# Side-chain changes in a minibinder against Pandoraea nitrate reductase

A proline set within a helix marks this site on nitrate reductase from Pandoraea. Its rigid ring offers a nonpolar surface, and neighbouring helices and loops add hydrophobic side chains, acidic groups and exposed backbone.

Target sequence: MHLYQRLPIFVFEIEACENLKYITMAIRFNLDRNGQHLSLADWQRLPYEARETLASCVPGDEDFAARLEEIARTHLGQEVARSVDPAPTAWQDANALPPGLLRQCELADLLPPDVGNWGTLTPFRRYVLAKLSRRDTLNHCFVPAMLEFGLAQTQAEL

Starting minibinder, 65 residues: MSKAEKEIYEKFKKAHEEKDIKRLRETLVEFNKKALKNPSEFARLNNYVNKELFGGKNVADYVRQ

In silico complex, binder last:
Amino acid sequence: MHLYQRLPIFVFEIEACENLKYITMAIRFNLDRNGQHLSLADWQRLPYEARETLASCVPGDEDFAARLEEIARTHLGQEVARSVDPAPTAWQDANALPPGLLRQCELADLLPPDVGNWGTLTPFRRYVLAKLSRRDTLNHCFVPAMLEFGLAQTQAEL
Amino acid sequence: MSKAEKEIYEKFKKAHEEKDIKRLRETLVEFNKKALKNPSEFARLNNYVNKELFGGKNVADYVRQ
């Protein structure tokens, strides 16, 4: 059974998360919710089973912080670091498109998405788009995510 | 459509006709890799695929089965 069939992994991140080599968007969401930090180096030091346990936590899982603390102590011999970088918060407003999202649309030559469609996204999907649109250069996953979430709009032209 | 666009469209069509979810997923992964190079062109193609092959539904939802 493929990872994306049993884990909260989007199609756009399947290749990056092959064998759980990178931290999934769901884990990033759970880290940000709890003010926790996990470096890529530490993630890759975890045994696969521990990585799979963390990756199986649904976005918003109330047990995530405690599971990560146990795993870090057991396999890394350390406590979980606290996040020092602010997490994106613009996604929390279901009635307004984040400015970073609009900039990424411009970079990709996409029309701004409909605010109503943005608002019908789950909080997690809005977080993902906000997370992928933080920088001034086009994030390579932004358009695939917009397509997967049904928000990619172009001029009506083929 | 460009030759490249026609090729990827035919892969989606064949995989869908054969009900080959694995091939459909592989095609979408391949497609996503190309989206960075020509974002708006591939967004238009994805919308066309959804409309023509999946009745307006999102191909990404089909590959999660």

All structures here are predicted, and each verdict on binding is computed from them rather than measured.

In the starting design, binder helix 2 rests Asn32 and Ala35 on that proline, target Pro144. Helix 3 reaches the target's C-terminal tail, and helix 4 lies against target Glu148. Each candidate is built on the running best and compared with it, beginning with this design.

## Candidate 1: Asn32Met

The binder is modified through Asn32Met, and its predicted affinity falls. A longer, nonpolar side chain replaces the amide that lies on target Pro144. No reliable binding pose emerges, so contacts cannot explain the loss.

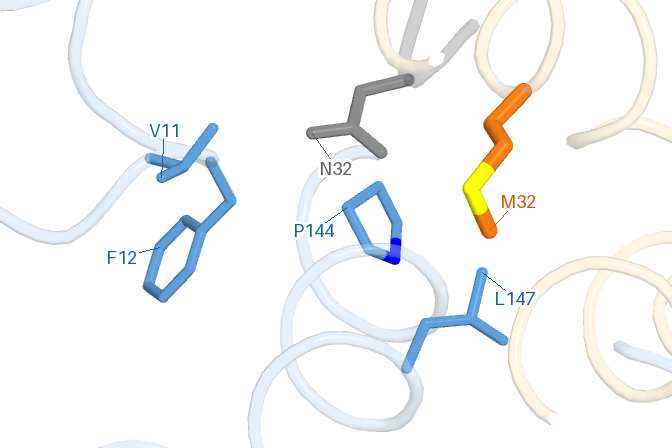
Asn32Met laid onto the earlier pose, with the old side chain gray, the new one orange, and target Val11, Phe12, Pro144 and Leu147 blue. These views use one predicted model apiece and draw its polar contacts as dashes; only those that persist from model to model count as bonds in the text.

## Candidate 2: Ala35Asp/Ala60Gln/Val63Arg

Provided Ala35Asp/Ala60Gln/Val63Arg is present, the binder's hold is expected to loosen greatly. The original alanines sit against target Pro144 and Glu148, respectively, while the valine grazes target Tyr4 and Val11. Larger polar groups may fit these places poorly, but the new pose is uncertain and no single change can be blamed.

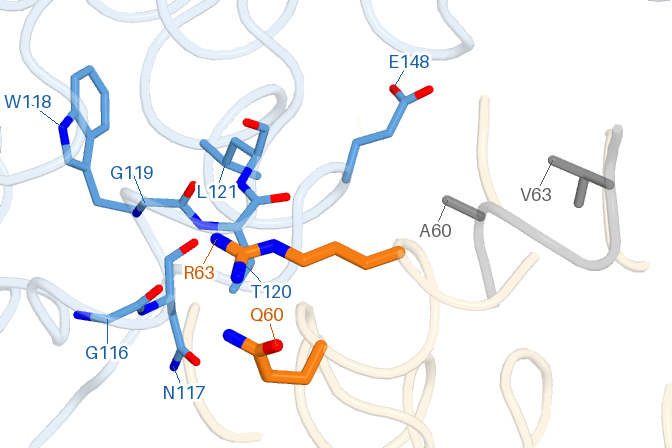
Val63Arg and Ala60Gln laid onto the earlier pose, with target Gly116 to Leu121 and Glu148.

## Candidate 3: Asn32Asp

The Asn32Asp variant is predicted to bind far less tightly than the running best. Aspartate keeps roughly the shape of the residue on target Pro144 but adds a charge. The complex is not reliably modelled, though shielding a carboxylate from water beside a nonpolar ring is plausibly costly.

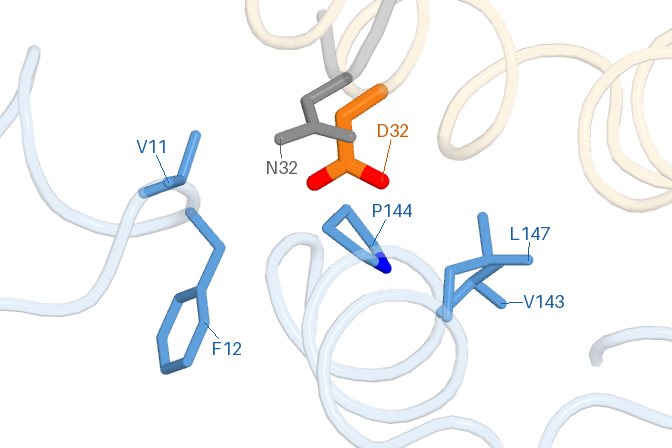
Asn32Asp laid onto the earlier pose, with target Val11, Phe12, Val143, Pro144 and Leu147.

## Candidate 4: Ser40Thr

Ser40Thr modifies the binder, and its computed affinity falls sharply. The serine, early in helix 3, lies against target Asp109. Threonine's extra methyl group may crowd this spot or suit the helix less well, but there is no dependable pose to check.

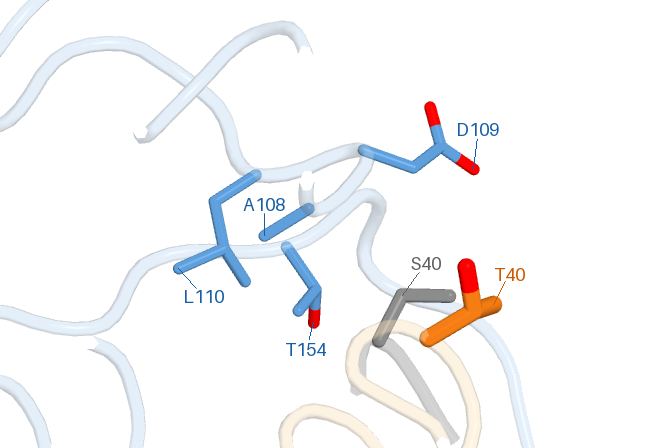
Ser40Thr laid onto the earlier pose, with target Ala108, Asp109, Leu110 and Thr154.

## Candidate 5: Arg44Glu/Asn50Tyr

With Arg44Glu/Asn50Tyr present, the predicted hold loosens greatly. In binder helix 3, Arg44 rests on target Thr154, while Asn50 has no consistent partner. The charge reversal and the new aromatic ring arrive together and leave the binder's placement unsettled, so their effects cannot be separated.

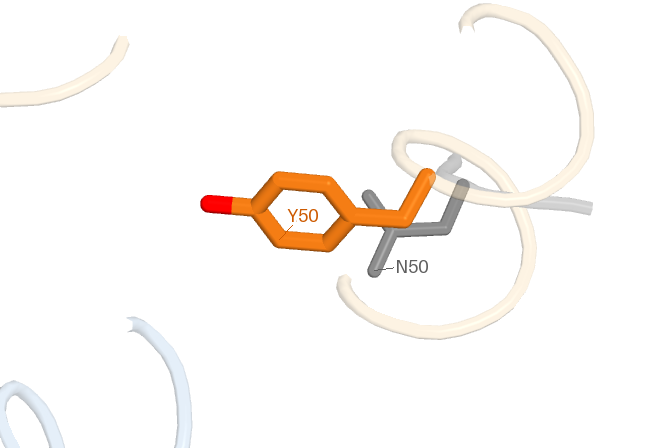
Asn50Tyr laid onto the earlier pose, with no target residue close enough to draw.

## Candidate 6: Lys33Asn/Asn58Trp

The Lys33Asn/Asn58Trp variant is modelled as binding much less tightly than the running best. Binder Lys33 forms a salt bridge with target Glu15, and binder Asn58, in a loop, hydrogen-bonds to the backbone of target Leu147 and Glu148. The changes remove both the charge and the amide involved. Either could matter, as the resulting pose is unreliable.

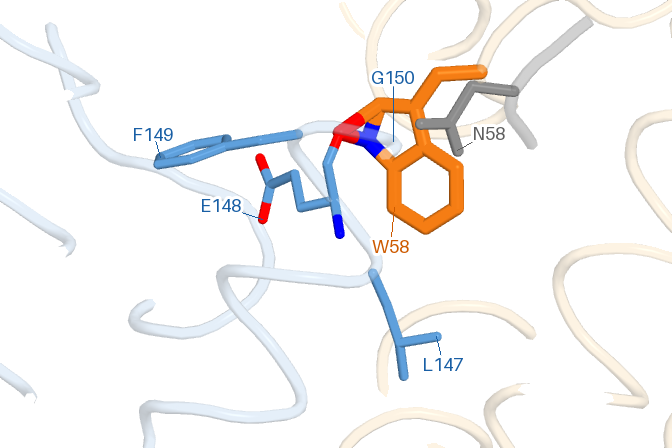
Asn58Trp with target Leu147, Glu148, Phe149 and Gly150.

## Candidate 7: Asn58His

The binder is altered through Asn58His alone, and its predicted affinity drops steeply. Histidine can form hydrogen bonds, but its ring presents them differently. Although no clear pose results, the loss suggests that the target backbone at Leu147 and Glu148 suits a compact amide.

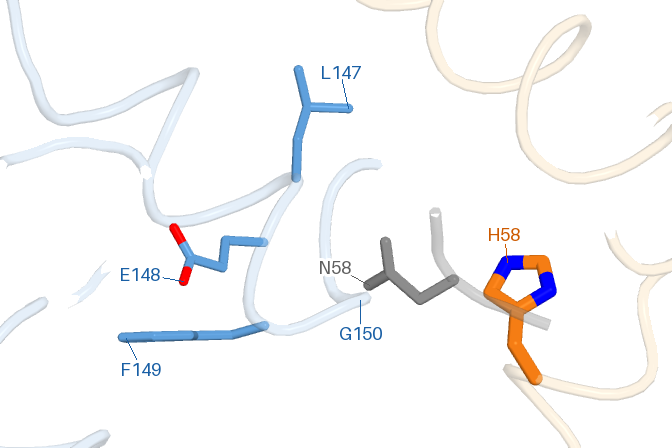
Asn58His laid onto the earlier pose, with target Leu147 to Gly150.

## Candidate 8: Asn32Gln/Ser40Ala/Arg44Lys

Provided Asn32Gln/Ser40Ala/Arg44Lys is present, the hold is expected to weaken greatly. The changes lengthen the amide by target Pro144, remove the hydroxyl by target Asp109 and exchange the basic group by target Thr154. Each looks conservative, yet together they leave no trustworthy complex to interpret.

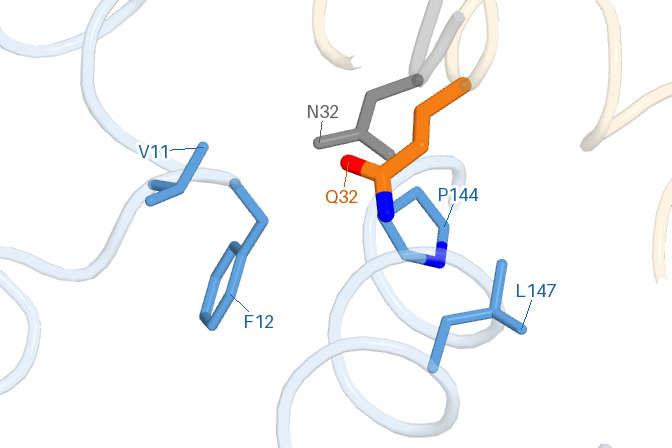
Asn32Gln laid onto the earlier pose, with target Val11, Phe12, Pro144 and Leu147.

## Candidate 9: Arg44Leu

The Arg44Leu variant is computed to bind far less tightly than the running best. A branched hydrocarbon replaces the flexible, charged chain on target Thr154. The pose is uncertain, but added hydrophobicity alone does not appear to serve this position.

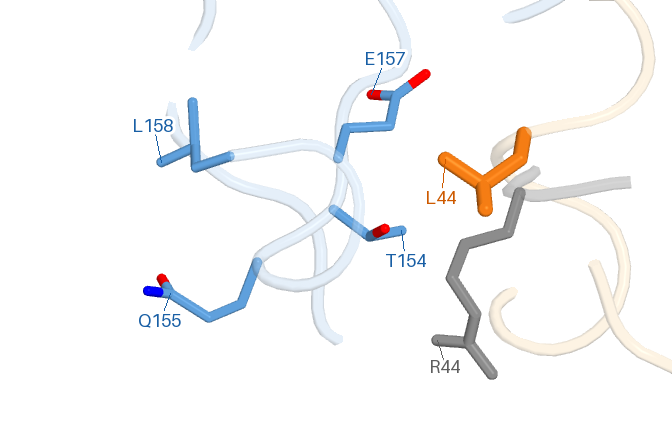
Arg44Leu with target Thr154, Gln155, Glu157 and Leu158.

## Candidate 10: Asn32Val/Val63Ile

Asn32Val/Val63Ile modifies the binder, and its modelled affinity falls. Valine puts a short, branched group at the position facing target Pro144, while isoleucine enlarges a residue that only brushes target Tyr4 and Val11. Without a dependable pose the cause stays open. The starting design remains the running best.

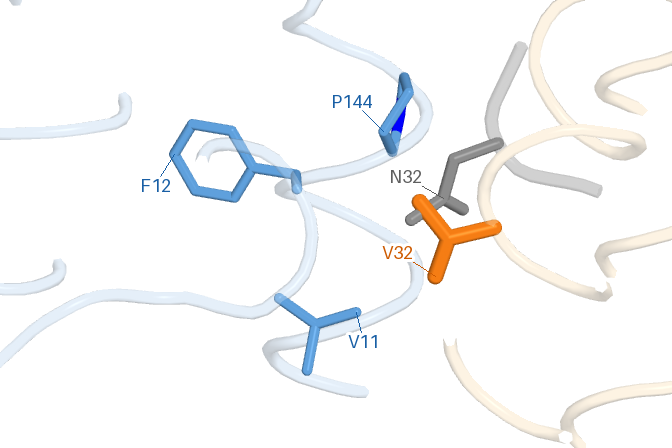
Asn32Val with target Val11, Phe12 and Pro144.

## Candidate 11: Asn47Met

With Asn47Met present, the predicted hold tightens greatly. The asparagine in helix 3 hydrogen-bonds to the backbone of target Ala152. Methionine gives up that bond and lies along target Leu147, Ala152, Gln153 and Thr154. Elsewhere, binder Val29 meets target Ile14, and binder Phe42 meets target Val143 and Pro144.

A flexible, nonpolar chain probably fits the base of the target's tail better than a short amide, and may help seat the rest of the binder. This candidate becomes the running best.

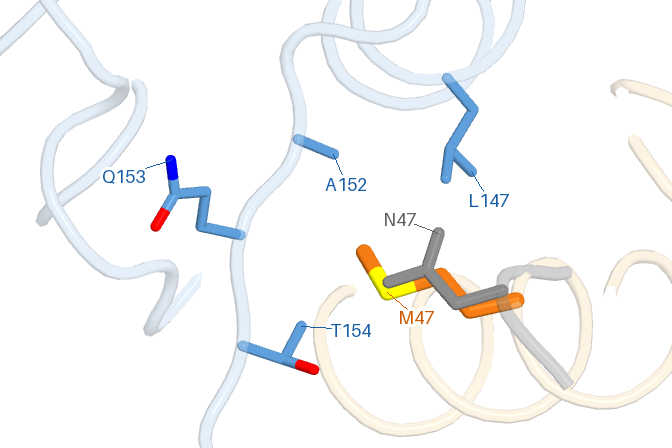
Asn47Met with target Leu147, Ala152, Gln153 and Thr154.

## Candidate 12: Asn32Met/Arg44Ala

The Asn32Met/Arg44Ala variant is predicted to bind more tightly than the running best. Binder Met32 keeps the contact with target Pro144 and extends to Val11, Phe12 and Glu148, spanning a largely nonpolar patch. Binder Ala44 meets target Ala156 and Leu158 in place of Thr154. Binder Met1 and Phe31 gain contacts with target Leu158 and Leu147, respectively, although binder Ala35 leaves target Pro144.

Asn32Met alone is unfavorable in the starting design, so its value may depend on Met47 or Ala44, or the alanine may supply the gain. Both changes are carried forward.

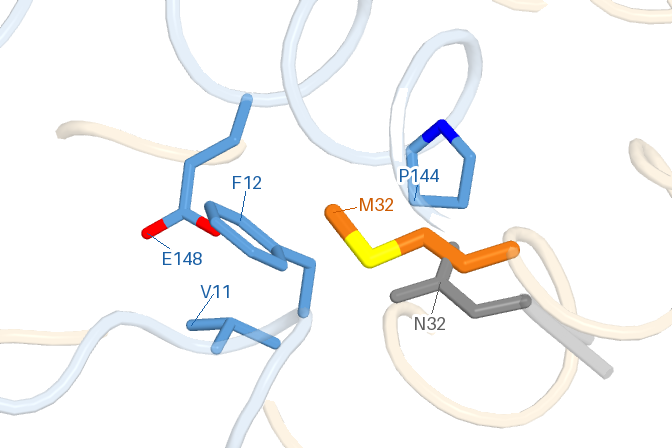
Asn32Met with target Val11, Phe12, Pro144 and Glu148.

## Candidate 13: Met1Val/Leu28Phe

The binder is modified through Met1Val/Leu28Phe, and its computed affinity falls sharply. Valine still touches target Leu158. In helix 2, phenylalanine keeps leucine's contact with target Val11 and adds Leu147 and Glu148. However, binder Arg25, Val29 and Met32 lose contact with target Ile14, Glu15 and Glu148, respectively. The ring may displace its neighbours, though its effect is not isolated. Neither change is kept.

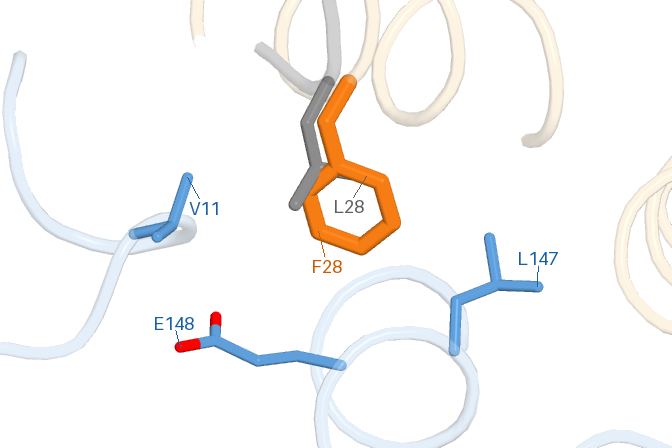
Leu28Phe with target Val11, Leu147 and Glu148.

## Candidate 14: Leu45Val

Provided Leu45Val is present, the hold is expected to loosen greatly. The leucine in helix 3 rests against the target's terminal Leu158, which the shorter valine scarcely reaches. A hydrogen bond from binder Ser40 to target Thr154 also disappears, and a new salt bridge between binder Asp61 and target Arg125 does not compensate. Leucine's reach probably matters, and it stays.

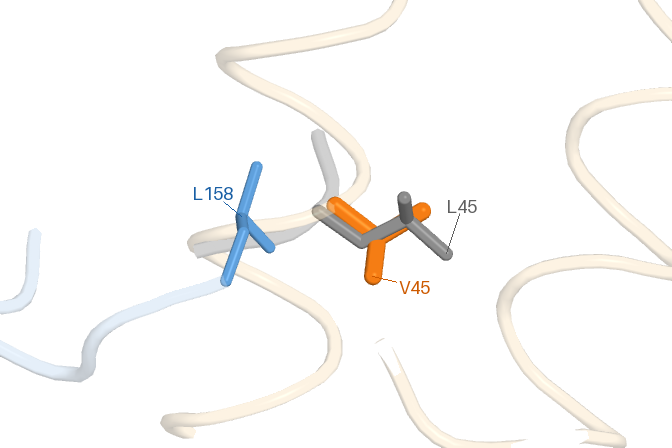
Leu45Val with target Leu158.

## Candidate 15: Glu5Arg/Leu36Gln/Glu41Ala

The Glu5Arg/Leu36Gln/Glu41Ala variant is modelled as binding more tightly than the running best. In helix 2, Gln36 preserves leucine's packing against target His140 and Pro144 and adds a hydrogen bond to the His140 backbone. Binder position 5 only grazes target Leu158 before and after, position 41 gives up a similarly faint contact, and Ala44 no longer sits firmly against it.

The hydrogen bond is a plausible source of the gain, but removing glutamates near the target's acidic C-terminus could also help. All three changes enter the running best.

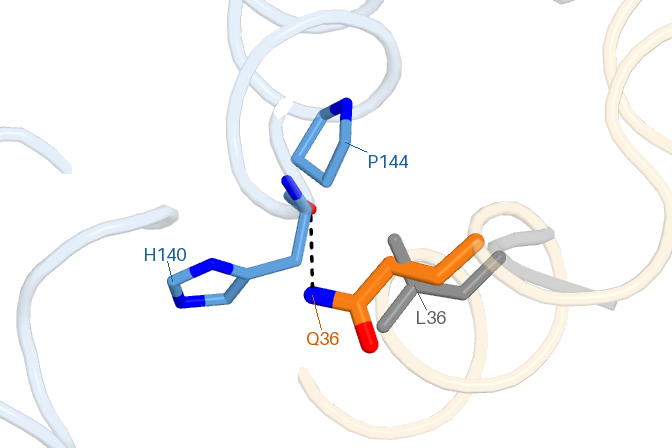
Leu36Gln with target His140 and Pro144.

## Candidate 16: Ala43Leu/Ala44Lys

Ala43Leu/Ala44Lys alters the binder, and its predicted affinity drops steeply. Leucine adds target Leu110 and Leu147 to alanine's contacts with Ala152 and Thr154, while lysine presses on target Thr154 and Ala156, previously only brushed. Meanwhile, binder Pro39 leaves target Ala108, binder Leu45 leaves target Leu158, and binder Arg64 loses its hydrogen bond to the target Tyr4 backbone. The added bulk may shift helix 3, and both alanines are retained.

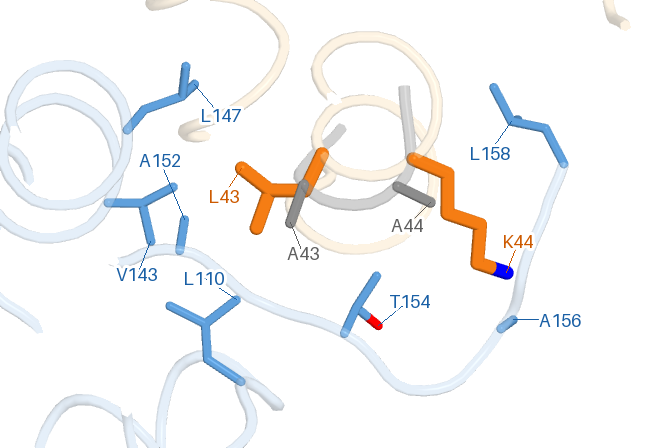
Ala43Leu/Ala44Lys with target Leu110, Val143, Leu147, Ala152, Thr154, Ala156 and Leu158.

## Candidate 17: Arg25Lys/Leu45Phe

With Arg25Lys/Leu45Phe present, the computed hold loosens. In helix 2, lysine still lies on target Tyr4 and Ile14 but lacks arginine's hydrogen bond to Tyr4. Phenylalanine maintains the contact with target Leu158. Binder Arg64 loses its bonds to the backbone of target Tyr4 and Ile9 and approaches the like charge of target Arg125. These polar losses may explain the result, although either change could cause them. Neither is kept.

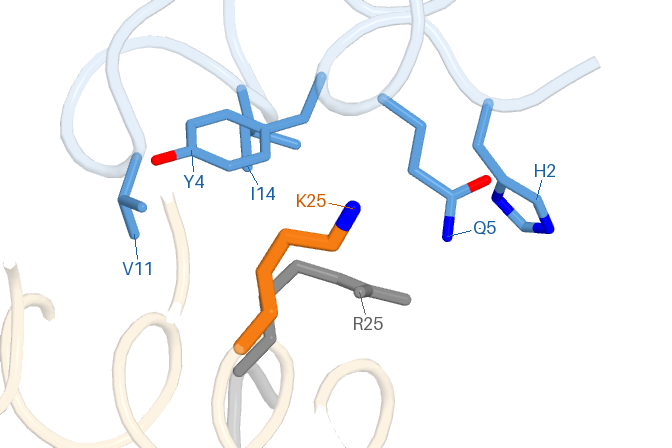
Arg25Lys with target His2, Tyr4, Gln5, Val11 and Ile14.

## Candidate 18: Leu45Asp

The Leu45Asp variant is predicted to bind less tightly than the running best. Aspartate makes no lasting contact with target Leu158, and binder Tyr48 also leaves that residue, consistent with a preference for nonpolar packing here. A new salt bridge from binder Arg5 to target Glu157, and packing of binder Ala35 against target Val143 and Pro144, may explain why the loss is smaller than with valine. The running best is unchanged.

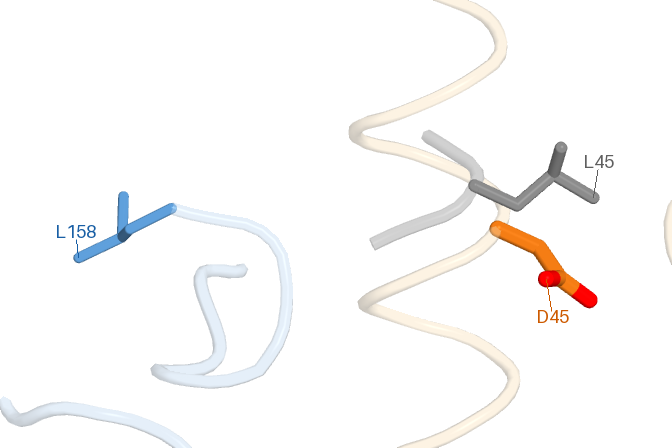
Leu45Asp with target Leu158.

## Candidate 19: Ala44Leu/Ala60Leu

The binder is modified through Ala44Leu/Ala60Leu, and its modelled affinity falls sharply. Binder Leu44 replaces faint contacts with packing along target Thr154, Ala156, Glu157 and Leu158. Binder Leu60 reaches beyond target Glu148 to Val11 and Leu147. Yet binder Arg25, Leu28 and Ala43 lose target Ile14, Val11 and Thr154, respectively, and binder Arg64 nears target Arg125. The larger side chains seem to gain local contacts at the expense of the overall fit, and neither is kept.

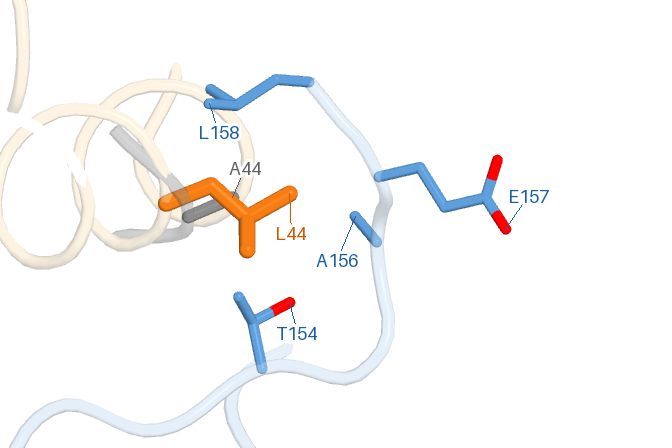
Ala44Leu with target Thr154, Ala156, Glu157 and Leu158.

## The final design and what the target favors

The best design is candidate 15, which carries Glu5Arg/Asn32Met/Leu36Gln/Glu41Ala/Arg44Ala/Asn47Met. Its interface is confidently modelled, and it is predicted to bind far more tightly than the starting design.

Final sequence: MSKARKEIYEKFKKAHEEKDIKRLRETLVEFMKKAQKNPSAFAALNMYVNKELFGGKNVADYVRQ

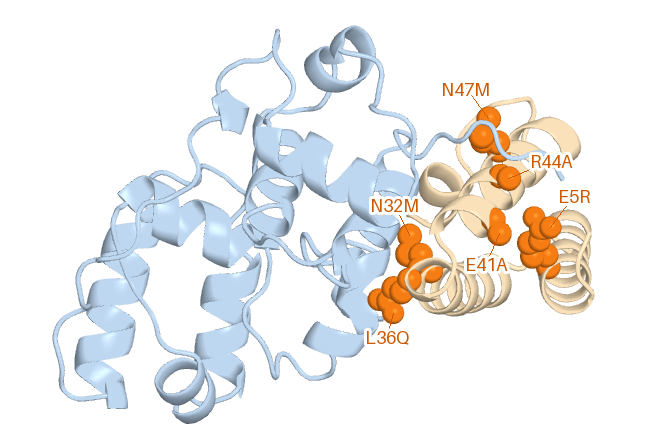
The whole final complex, with the target pale blue, the binder pale orange and the side chains that differ from the start as orange spheres.

The predictions favor flexible, nonpolar side chains at the heart of the interface. The clearest case is binder Met47, the only gain traced to a single change, which rests on target Gln153 in the final model. In its company, and with alanine at 44, binder Met32 spans target Val11, Phe12 and Pro144. Leucine is preferred to valine or aspartate at binder position 45, against target Leu158.

Around this packing, the favored design uses precisely placed polar groups. Binder Gln36, Asn58 and Arg64 hydrogen-bond to the target backbone, binder Arg25 bonds to target Tyr4, and binder Lys33 pairs with target Glu15. Of these, only position 58 is tested alone.

The predictions also favor keeping serine at binder position 40 and, on the evidence of combined changes, leucine at 28 and alanine at 43, 44 and 60. They argue against negative charge at 32 or 45, and against extra bulk that wins nearby contacts while breaking others across the interface.